A histidine in a surface loop of the target, a histidine phosphatase family protein from Actinomycetota, was the landmark of this site: a tyrosine and two isoleucines of the starting antibody Fv packed against it.

Target: MKETEILLVRHPETQANVTGQLIGHGHSPYTRDGMRQLARVPRKIARFEPQTVWSSPLERAHRLAERAARLARVPLVVDDRLLELDFGDAEGLTFEEIASQKMVFNYQSREEPVAPGGESRGDIERRTAAFLDELVAAGGTHAVVAHGGVVRAGLVHLLGLSSTDVWAFHIHNAQLAHIRVIDGHGVLEEYVQG

Starting Fv: VH: EVQLAESGGGLVQPGGSLRLSCAASGFPFRTYYMHWVRQVTGNGLEWVSTISIISRTSYSDSVKGRFTVSRENAKNALFLQINGLRAGDTAVYYCARDSEDSFGGFGLWGRGTLVTVSS VL: DIQMTQSPSSLSASLGDRVTITCRASQTINNRLNWYQQKPGKAPKLLIYGANTLDIGVPSRFSGSGSGTDFTLTISSLQPEDFATYYCQQQLRLRYTTFGQGTRLEIK

Predicted structure:
């Protein structure tokens, strides 16, 4: 019987979050509120007592993960499966701008790219699931610092929900979601904004 | 020392090929969109190509089908394969890093490498 | 394809002058307009991004304005080191960009 504790964490608030710009693989600096989250969230992650902190390579997630791993005195491991959705041609655009460009945006389809040159919802769901399955198989206590798309995919996967249930969660910047997995059964223990 | 350094330019005959390289240092190369921009002597800047962090590519119409951008993240290296060269491709070729902000422009450039296509 | 047109193509000005360079996009790019300075034999240097935000270390005599299709770069008091060619650039989408043709600024 393996027991796995997973803390899913969305990165602090960035300028793109405030302007409504889609930022998948692009960069966006923290806001003042984001800087405050960066100051306080690492201690919340450290209090979880993870054995490993995992991170998306993108700076907005990695910077938080690096501070948390340092405070907790545990390894920091970067994994590309934790990247946000690649929005392709929609990167840097707001939904209003996507509409004005008459760009096809396929967020309803699981298997079509969300925009030309991008990933599908199914792509991020599969890579997130593959990553989390490795953690569940290993057991132990893990913190995972990434993005809204990854946290959403992780909740659906670990809790055994339908992919259409993904929108039932409001995933704030600095969201922390604690899931306990016992014998493959996931339970959401705590859902708080950091 | 955050920097980019291009190499691989030179003299080539029309129809020929070159492989340009860009070495990156001092920053986490694998997390940045990278660009190639060229400049004909005495003329303006022309965007050539872009590559995402997972190697999705885009090209200007003037080079599409002839040029191929690629990257090797483990080596911090960006490449441009330039084929079917014409006199109009004679230019200094720069690599540039996309900004730390999604609307922040290109804040880091190499010094360029010259490609000359003899006519 | 989004075309960028700069005016004037060249100009001469005296030290201390206020200089204005304009850039027009063929369609709206909202605020996704950047300005670069390039001196002979050197790579371009980013001055302004997001239409009106100075890059770090850029002197406050430089300013940018505009949104949508019409944009302006202003140098409030021309200095000797400002002799250069200036380019605007749109990057509405991260994977596609276009530069203006350039404006050569000569100091008398």
């Amino acid at each position: 019987m393996k027991e796995t504790e997973i803390l899913l964490v969305r990165h602090p608030e960035t300028q793109a979050n405030v302007t409504g710009q889609l930022i998948g693989h692009g960069h966006s600096p923290y806001t003042r509120d984001g800087m405050r989250q960066l100051a306080r969230v690492p201690r919340k992650i450290a209090r979880f007592e993870p054995q490993t902190v995992w991170s998306s390579p993108l700076e907005r997630a990695h910077r938080l993960a690096e501070r948390a791993a340092r405070l907790a005195r545990v390894p920091l491991v970067v994994d590309d499966r934790l990247l946000e959705l690649d929005f392709g041609d929609a990167e840097g655009l707001t939904f209003e701008e996507i509409a004005s460009q008459k760009m096809v945006f396929n967020y309803q389809s699981r298997e079509e790219p969300v925009a030309p040159g991008g990933e599908s919802r199914g792509d991020i769901e599969r890579r997130t699931a593959a990553f989390l399955d490795e953690l569940v198989a290993a057991g132990g206590t893990h913190a995972v610092v990434a993005h809204g798309g990854v946290v959403r995919a992780g909740l659906v996967h670990l809790l055994g929900l339908s992919s259409t249930d993904v929108w039932a969660f409001h995933i704030h910047n600095a969201q922390l979601a604690h899931i306990r997995v016992i014998d493959g059964h996931g339970v959401l223990e705590e859902y708080v904004q950091g | 020392e955050v920097q980019l350094a291009e190499s691989g330019g030179g003299l080539v005959q029309p129809g020929g090929s070159l492989r340009l390289s860009c070495a990156a240092s001092g920053f986490p190369f694998r997390t940045y969109y990278m660009h190639w921009v060229r400049q004909v002597t005495g003329n303006g800047l022309e965007w050539v190509s872009t590559i995402s962090i997972i190697s999705r590519t885009s090209y200007s119409d003037s080079v599409k089908g002839r040029f191929t951008v690629s990257r090797e993240n483990a080596k911090n290296a960006l490449f441009l394969q330039i084929n079917g060269l014409r006199a109009g491709d004679t230019a200094v070729y720069y690599c540039a890093r996309d900004s730390e902000d999604s609307f922040g422009g290109f804040g880091l450039w190499g010094r360029g490498t010259l490609v000359t296509v003899s006519s | 394809d989004i075309q960028m047109t700069q005016s004037p193509s060249s100009l001469s000005a005296s030290l201390g002058d206020r200089v204005t360079i304009t850039c027009r996009a063929s369609q709206t790019i909202n605020n996704r307009l950047n300005w670069y300075q390039q001196k002979p034999g050197k790579a371009p240097k980013l001055l302004i991004y997001g239409a009106n935000t100075l890059d770090i270390g850029v002197p406050s005599r430089f300013s940018g304005s505009g949104s949508g299709t019409d944009f302006t770069l202003t140098i409030s008091s021309l200095q000797p080191e400002d002799f250069a060619t200036y380019y605007c650039q749109q990057q509405l989408r991260l994977r596609y960009t276009t530069f203006g043709q350039g404006t050569r600024l000569e100091i008398k």

Antibody residues are marked HC (heavy chain) or LC (light chain) and numbered sequentially along each chain; unmarked residues are the target's. All structures and outcomes here came from a structural model and remain predictions, untested by experiment.

That histidine was His25. The heavy chain also covered His27 and formed salt bridges with Asp80 and Asp86, while the light chain reached Asp89, Glu91 and Glu97. Each mutant was compared with the baseline, the best design up to that point.

## LC Tyr96

The first mutant changed LC tyrosine 96 to proline in CDR-L3, where the tyrosine had only grazed Asp89. The result was a large predicted loss. No reliable pose emerged, and so faint a contact hardly explained that; proline may have distorted the loop.

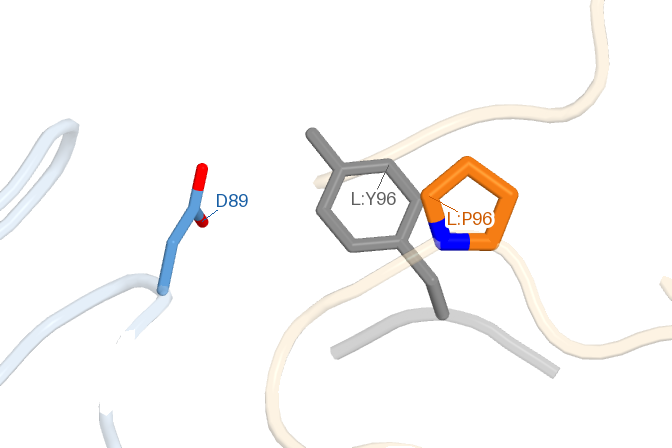
LC tyrosine 96 to proline, overlaid on the baseline pose near Asp89, with the old side chain gray, the new one orange and target residues blue. Each close-up shows one of several predicted models, with close polar atoms joined by dashes; some don't hold up in repeat predictions, and the text doesn't count them.

## HC Ile54

In CDR-H2, HC isoleucine 54 to proline replaced a side chain resting on His25. Predicted affinity fell sharply, and the model could not place the antibody with confidence. Proline restricts the backbone and lacks an amide hydrogen, which probably unsettled the loop covering His25.

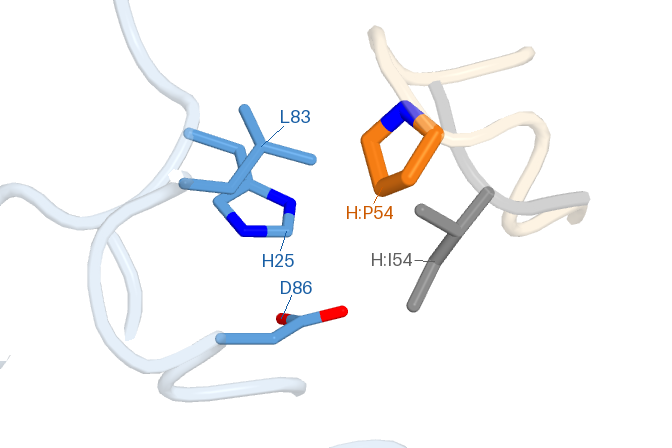
HC isoleucine 54 to proline, with His25, Leu83 and Asp86.

## HC Tyr32 and LC Arg32

HC tyrosine 32 to histidine came with LC arginine 32 to tyrosine. The original tyrosine lay against His27; the arginine paired with Glu97 and hydrogen-bonded to the Gly92 backbone. A large predicted loss followed, with no dependable pose. Removing the charge opposite Glu97 was a plausible cause, though either substitution could have contributed.

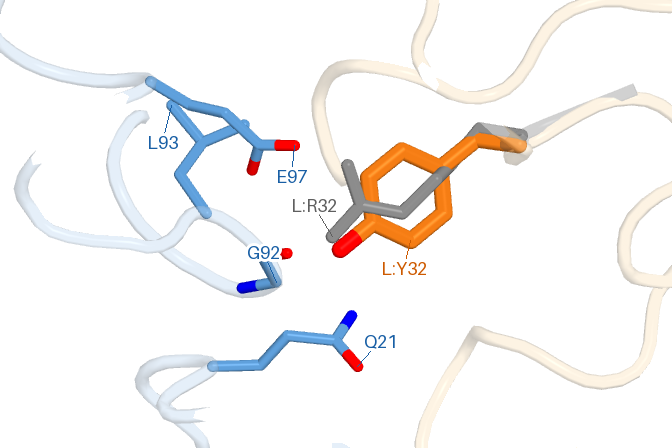
LC arginine 32 to tyrosine, overlaid on the baseline pose beside Gln21, Gly92, Leu93 and Glu97.

## HC Arg30 and Asp101

HC arginine 30 to lysine altered the salt-bridge partner of Asp80, and HC aspartate 101 to asparagine neutralized a CDR-H3 residue packed on Pro29. Predicted affinity rose, and both entered the baseline.

HC Lys30 held no steady contact, and HC Asn101 just brushed His27 and Pro29. Elsewhere, HC Phe103 met Ile23 and LC Arg32 met Gln21, while LC Arg93 lost its bridge to Asp89. Shedding a negative charge near an acidic surface may have helped, but neither substitution was tested alone.

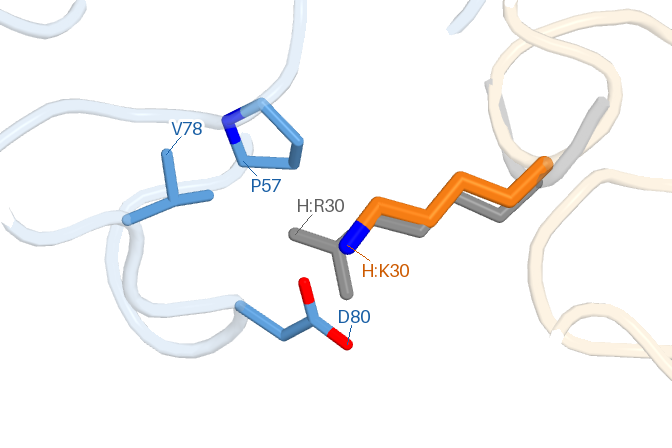
HC arginine 30 to lysine, with Pro57, Val78 and Asp80.

## HC Tyr33 and Ser102

Next came HC tyrosine 33 to asparagine and HC serine 102 to tyrosine. The old tyrosine packed on His25, and the serine hydrogen-bonded to Gln21, His27 and Ser28. Together they produced a large predicted loss.

HC Asn33 lost touch with the target. HC Tyr102 packed widely and hydrogen-bonded to Gly26 and Glu91, but the pose shifted, costing HC Thr31 and HC Tyr32 their original contacts. The new ring's contacts apparently could not offset the displacement and the thinner cover on His25.

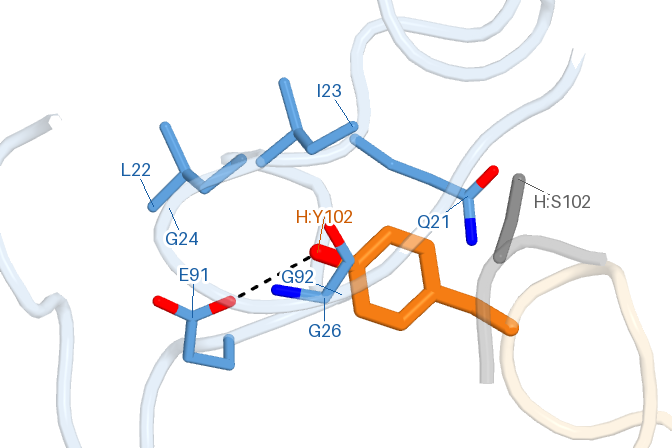
HC serine 102 to tyrosine, among Gln21, Leu22, Ile23, Gly26, Glu91 and Gly92.

## HC Glu100 and LC Tyr96

This mutant combined HC glutamate 100 to glycine with LC tyrosine 96 to isoleucine. The glutamate had skimmed His27, Ser28 and Pro29, and the tyrosine Asp89. Predicted affinity dropped steeply. The glycine still grazed His27, while the isoleucine made no lasting contact. Such small contact changes explained little; glycine may have loosened CDR-H3, or the tyrosine may have supported CDR-L3.

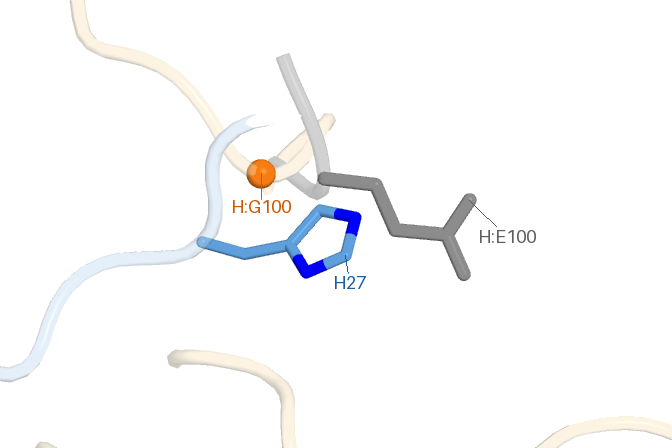
HC glutamate 100 to glycine, beside His27.

## HC Arg56

HC arginine 56 to aspartate reversed the charge of a CDR-H2 residue that bridged to Asp86 and both packed on and hydrogen-bonded to Gly117. The predicted loss was large, and no confident pose remained. A carboxylate facing Asp86 would likely turn attraction into repulsion.

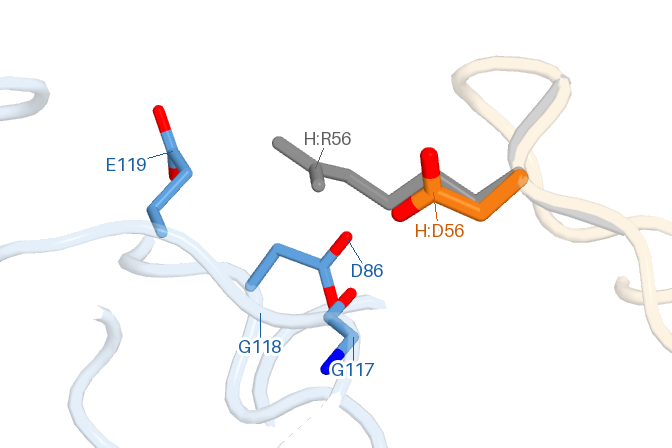
HC arginine 56 to aspartate, overlaid on the baseline pose near Asp86, Gly117, Gly118 and Glu119.

## HC Ile54 again

HC isoleucine 54 to valine trimmed a side chain that now touched both His25 and Asp86. This gave a predicted gain and was carried forward. Valine kept His25 and no longer pressed on Asp86. It probably preserved the loop's shape, as proline had not, while drawing a nonpolar group away from a carboxylate.

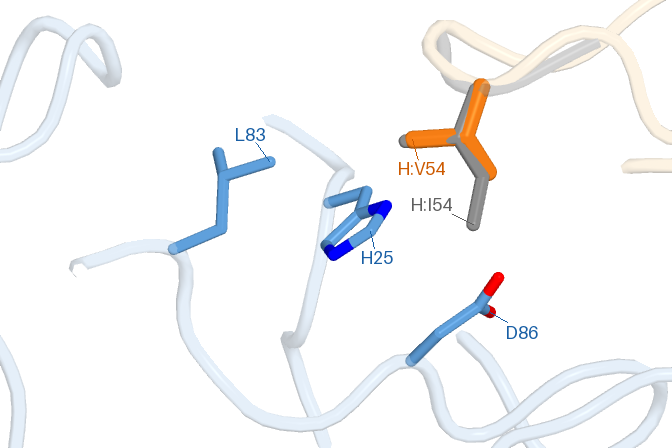
HC isoleucine 54 to valine, with His25, Leu83 and Asp86.

## LC Arg93 and Arg95

CDR-L3 received LC arginine 93 to serine and LC arginine 95 to lysine. In the current baseline both arginines bridged to Asp89, and the first also packed on Leu93. Predicted affinity fell. The lysine retained its bridge, but the serine barely reached Glu91 and Leu93. Lost charge and reach at LC position 93 seemed the likelier cause.

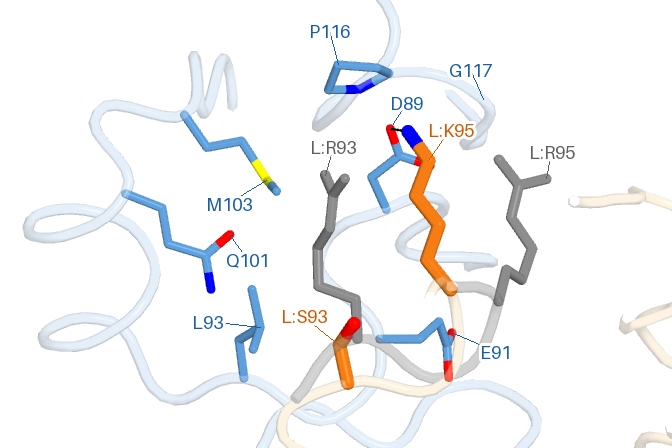
LC arginine 93 to serine and LC arginine 95 to lysine, near Asp89, Glu91, Leu93 and Gly117.

## HC Ile53 and LC Arg32

HC isoleucine 53 to phenylalanine enlarged a residue lying against His25 and Leu83, while LC arginine 32 to tyrosine again replaced the partner of Gly92 and Glu97. The pair brought a large predicted loss and no trustworthy pose. The recurring light-chain substitution was suspect, although phenylalanine might also have crowded His25.

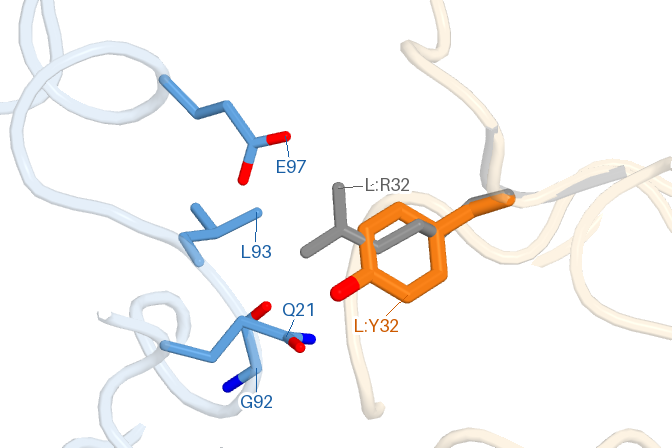
LC arginine 32 to tyrosine, overlaid on the baseline pose with Gln21, Gly92, Leu93 and Glu97.

## HC Thr31 and Tyr32

In CDR-H1, HC threonine 31 to aspartate accompanied HC tyrosine 32 to glutamine. The threonine packed on Pro57 and bonded through its backbone to His27, on which the tyrosine rested. Predicted affinity fell a long way.

The aspartate sat close to Glu59, and the glutamine scarcely met His27. HC Lys30 also lost a bridge to Asp80, which it had formed in this baseline. Repulsion and lost ring packing probably both counted.

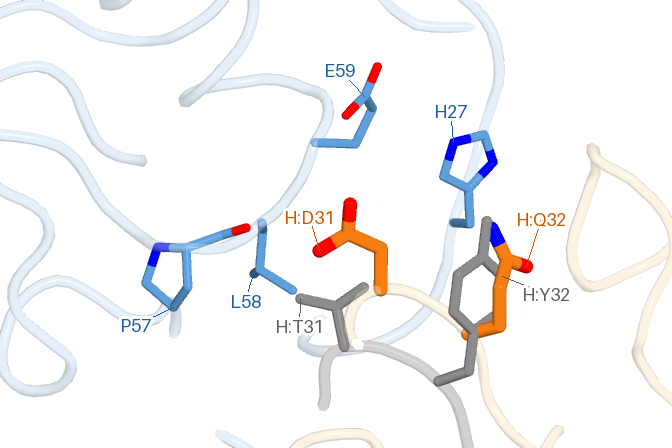
HC threonine 31 to aspartate and HC tyrosine 32 to glutamine, with His27, Pro57, Leu58 and Glu59.

## HC Ser102

HC serine 102 to valine changed a residue whose backbone hydrogen-bonded to Gln21 and His27. Predicted affinity was essentially unchanged, so the serine stayed. Valine kept the His27 bond, lost the one to Gln21 and packed on Ile23 and Gly92, apparently an even trade.

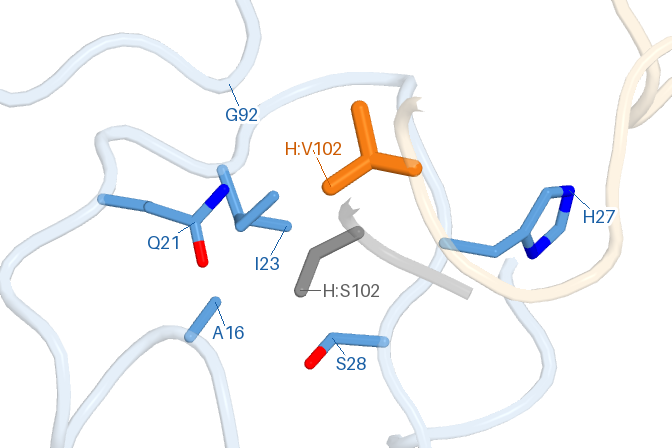
HC serine 102 to valine, near Gln21, Ile23, His27 and Gly92.

## HC Ser102 and Phe103

HC serine 102 to glutamate, at the same backbone-bonded position, was paired with HC phenylalanine 103 to isoleucine, whose ring then only brushed Thr19 and Gln21. There was no clear predicted gain or loss, and neither was kept.

The glutamate preserved both backbone bonds, hydrogen-bonded to Ser28 and packed from Gln15 to Ile23; the isoleucine had no steady contact. Holding on through its backbone may have made HC position 102 fairly tolerant.

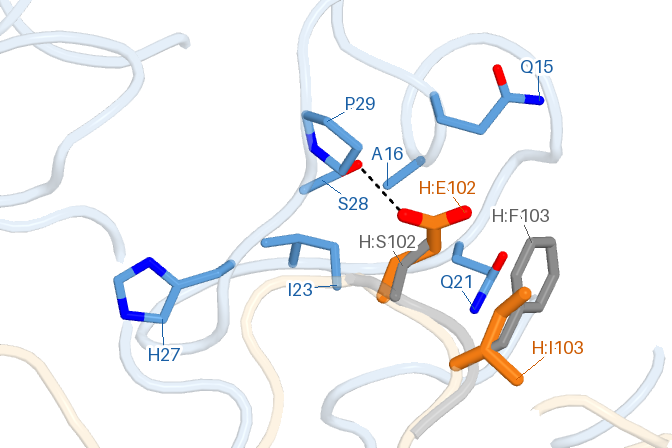
HC serine 102 to glutamate and HC phenylalanine 103 to isoleucine, near Gln15, Ala16, Gln21, Ile23, His27 and Ser28.

## LC Arg32 and Leu94

LC arginine 32 to proline removed the partner of Gly92 and Glu97, and LC leucine 94 to tyrosine enlarged a residue lightly touching Gly26 and Glu91. A large predicted loss resulted, with the pose unresolved. Every mutant lacking this arginine had fared likewise, suggesting an anchoring role, though each carried a second substitution.

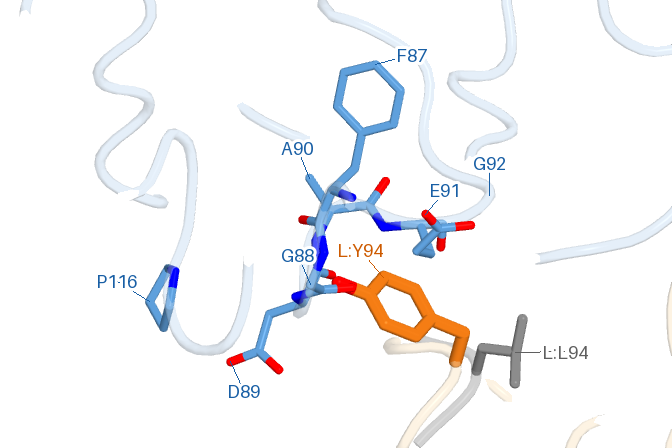
LC leucine 94 to tyrosine, overlaid on the baseline pose near Asp89, Glu91 and Gly92.

## HC Lys30 and Asp98

HC lysine 30 to arginine restored the original residue opposite Asp80, to which the lysine was bridged. It came with HC aspartate 98 to proline, at a CDR-H3 position without steady target contact. Predicted affinity rose, and both joined the baseline.

The arginine kept the bridge and packed on Pro57. The proline stayed off the target, yet HC Glu100 and HC Asn101 gained backbone bonds to His27 and Gln15, while HC Thr31 lost its bond to His27 and HC Ser102 its bond to Gln21. Proline may have reshaped CDR-H3, and it removed another negative charge, but its share could not be separated.

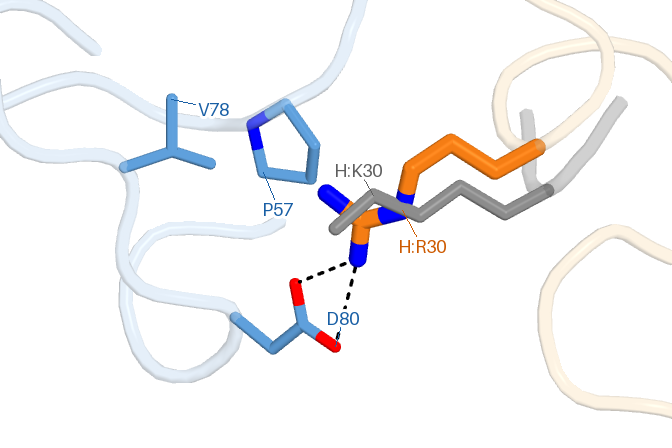
HC lysine 30 to arginine, with Pro57, Val78 and Asp80.

## HC Phe103 and LC Tyr49

HC phenylalanine 103 to leucine was combined with LC tyrosine 49 to lysine. The phenylalanine now nestled among Ala16, Gln21, Ile23, His27, Ser28 and Gly92; the framework tyrosine made no steady contact. The outcome was a predicted loss.

Leucine reached only Ala16 and Ser28, the lysine stayed clear of the target, and the recently gained CDR-H3 backbone bonds disappeared. The ring, replaceable when it hardly touched the target, had probably become important once seated.

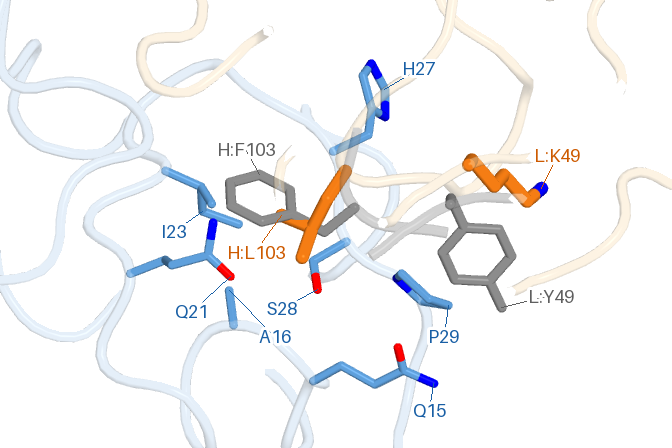
HC phenylalanine 103 to leucine, from the mutant also carrying LC tyrosine 49 to lysine, near Ala16, Gln21, Ile23, His27 and Ser28.

## HC Arg56 again

HC arginine 56 to leucine neutralized the residue bridging to Asp86 and packing on Gly117. Predicted affinity fell. Leucine kept only the Gly117 packing; LC Arg95 switched from Asp86 to Asp89, and HC Tyr33 lost a hydrogen bond to Glu91. The loss was milder than with aspartate, consistent with a preference for positive charge here.

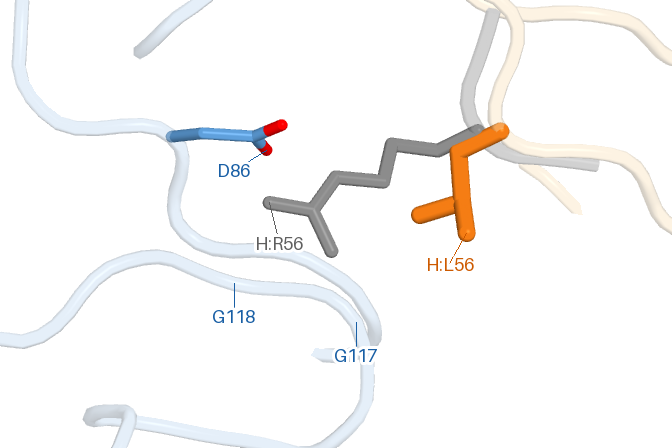
HC arginine 56 to leucine, with Asp86, Gly117 and Gly118.

## What the target favored

The best design carried HC isoleucine 54 to valine, HC aspartate 98 to proline and HC aspartate 101 to asparagine. It showed a large predicted gain over the start, with a confidently modelled interface.

Final Fv: VH: EVQLAESGGGLVQPGGSLRLSCAASGFPFRTYYMHWVRQVTGNGLEWVSTISIVSRTSYSDSVKGRFTVSRENAKNALFLQINGLRAGDTAVYYCARPSENSFGGFGLWGRGTLVTVSS VL: DIQMTQSPSSLSASLGDRVTITCRASQTINNRLNWYQQKPGKAPKLLIYGANTLDIGVPSRFSGSGSGTDFTLTISSLQPEDFATYYCQQQLRLRYTTFGQGTRLEIK

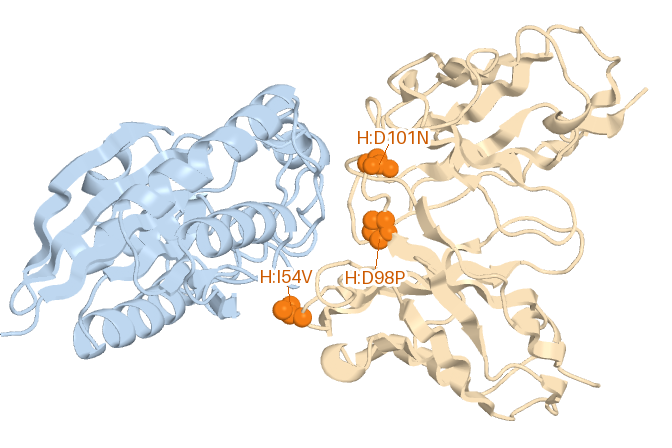
The final complex, target pale blue and antibody pale orange, with side chains that differ from the start as orange spheres.

The predictions favored positive side chains facing the acidic residues: HC Arg56 at Asp86 most directly, then LC Arg32 at Glu97, HC Arg30 at Asp80, and LC Arg93 and LC Arg95 along the Asp86 to Leu93 loop. They favored aromatic rings at HC Tyr33 on His25, HC Tyr32 on His27 and HC Phe103 near Ile23, with compact branched residues at HC positions 53 and 54. LC Tyr96, which ended hydrogen-bonded to Asp89, was best left in place, whereas HC position 102 accepted serine, valine or glutamate.

They disfavored acids facing Asp86 or Glu59, proline at HC position 54 or LC position 96, and, less certainly, bulky rings at HC positions 53 and 102. Proline and asparagine replacing the CDR-H3 aspartates both came with predicted gains, though neither was tested alone.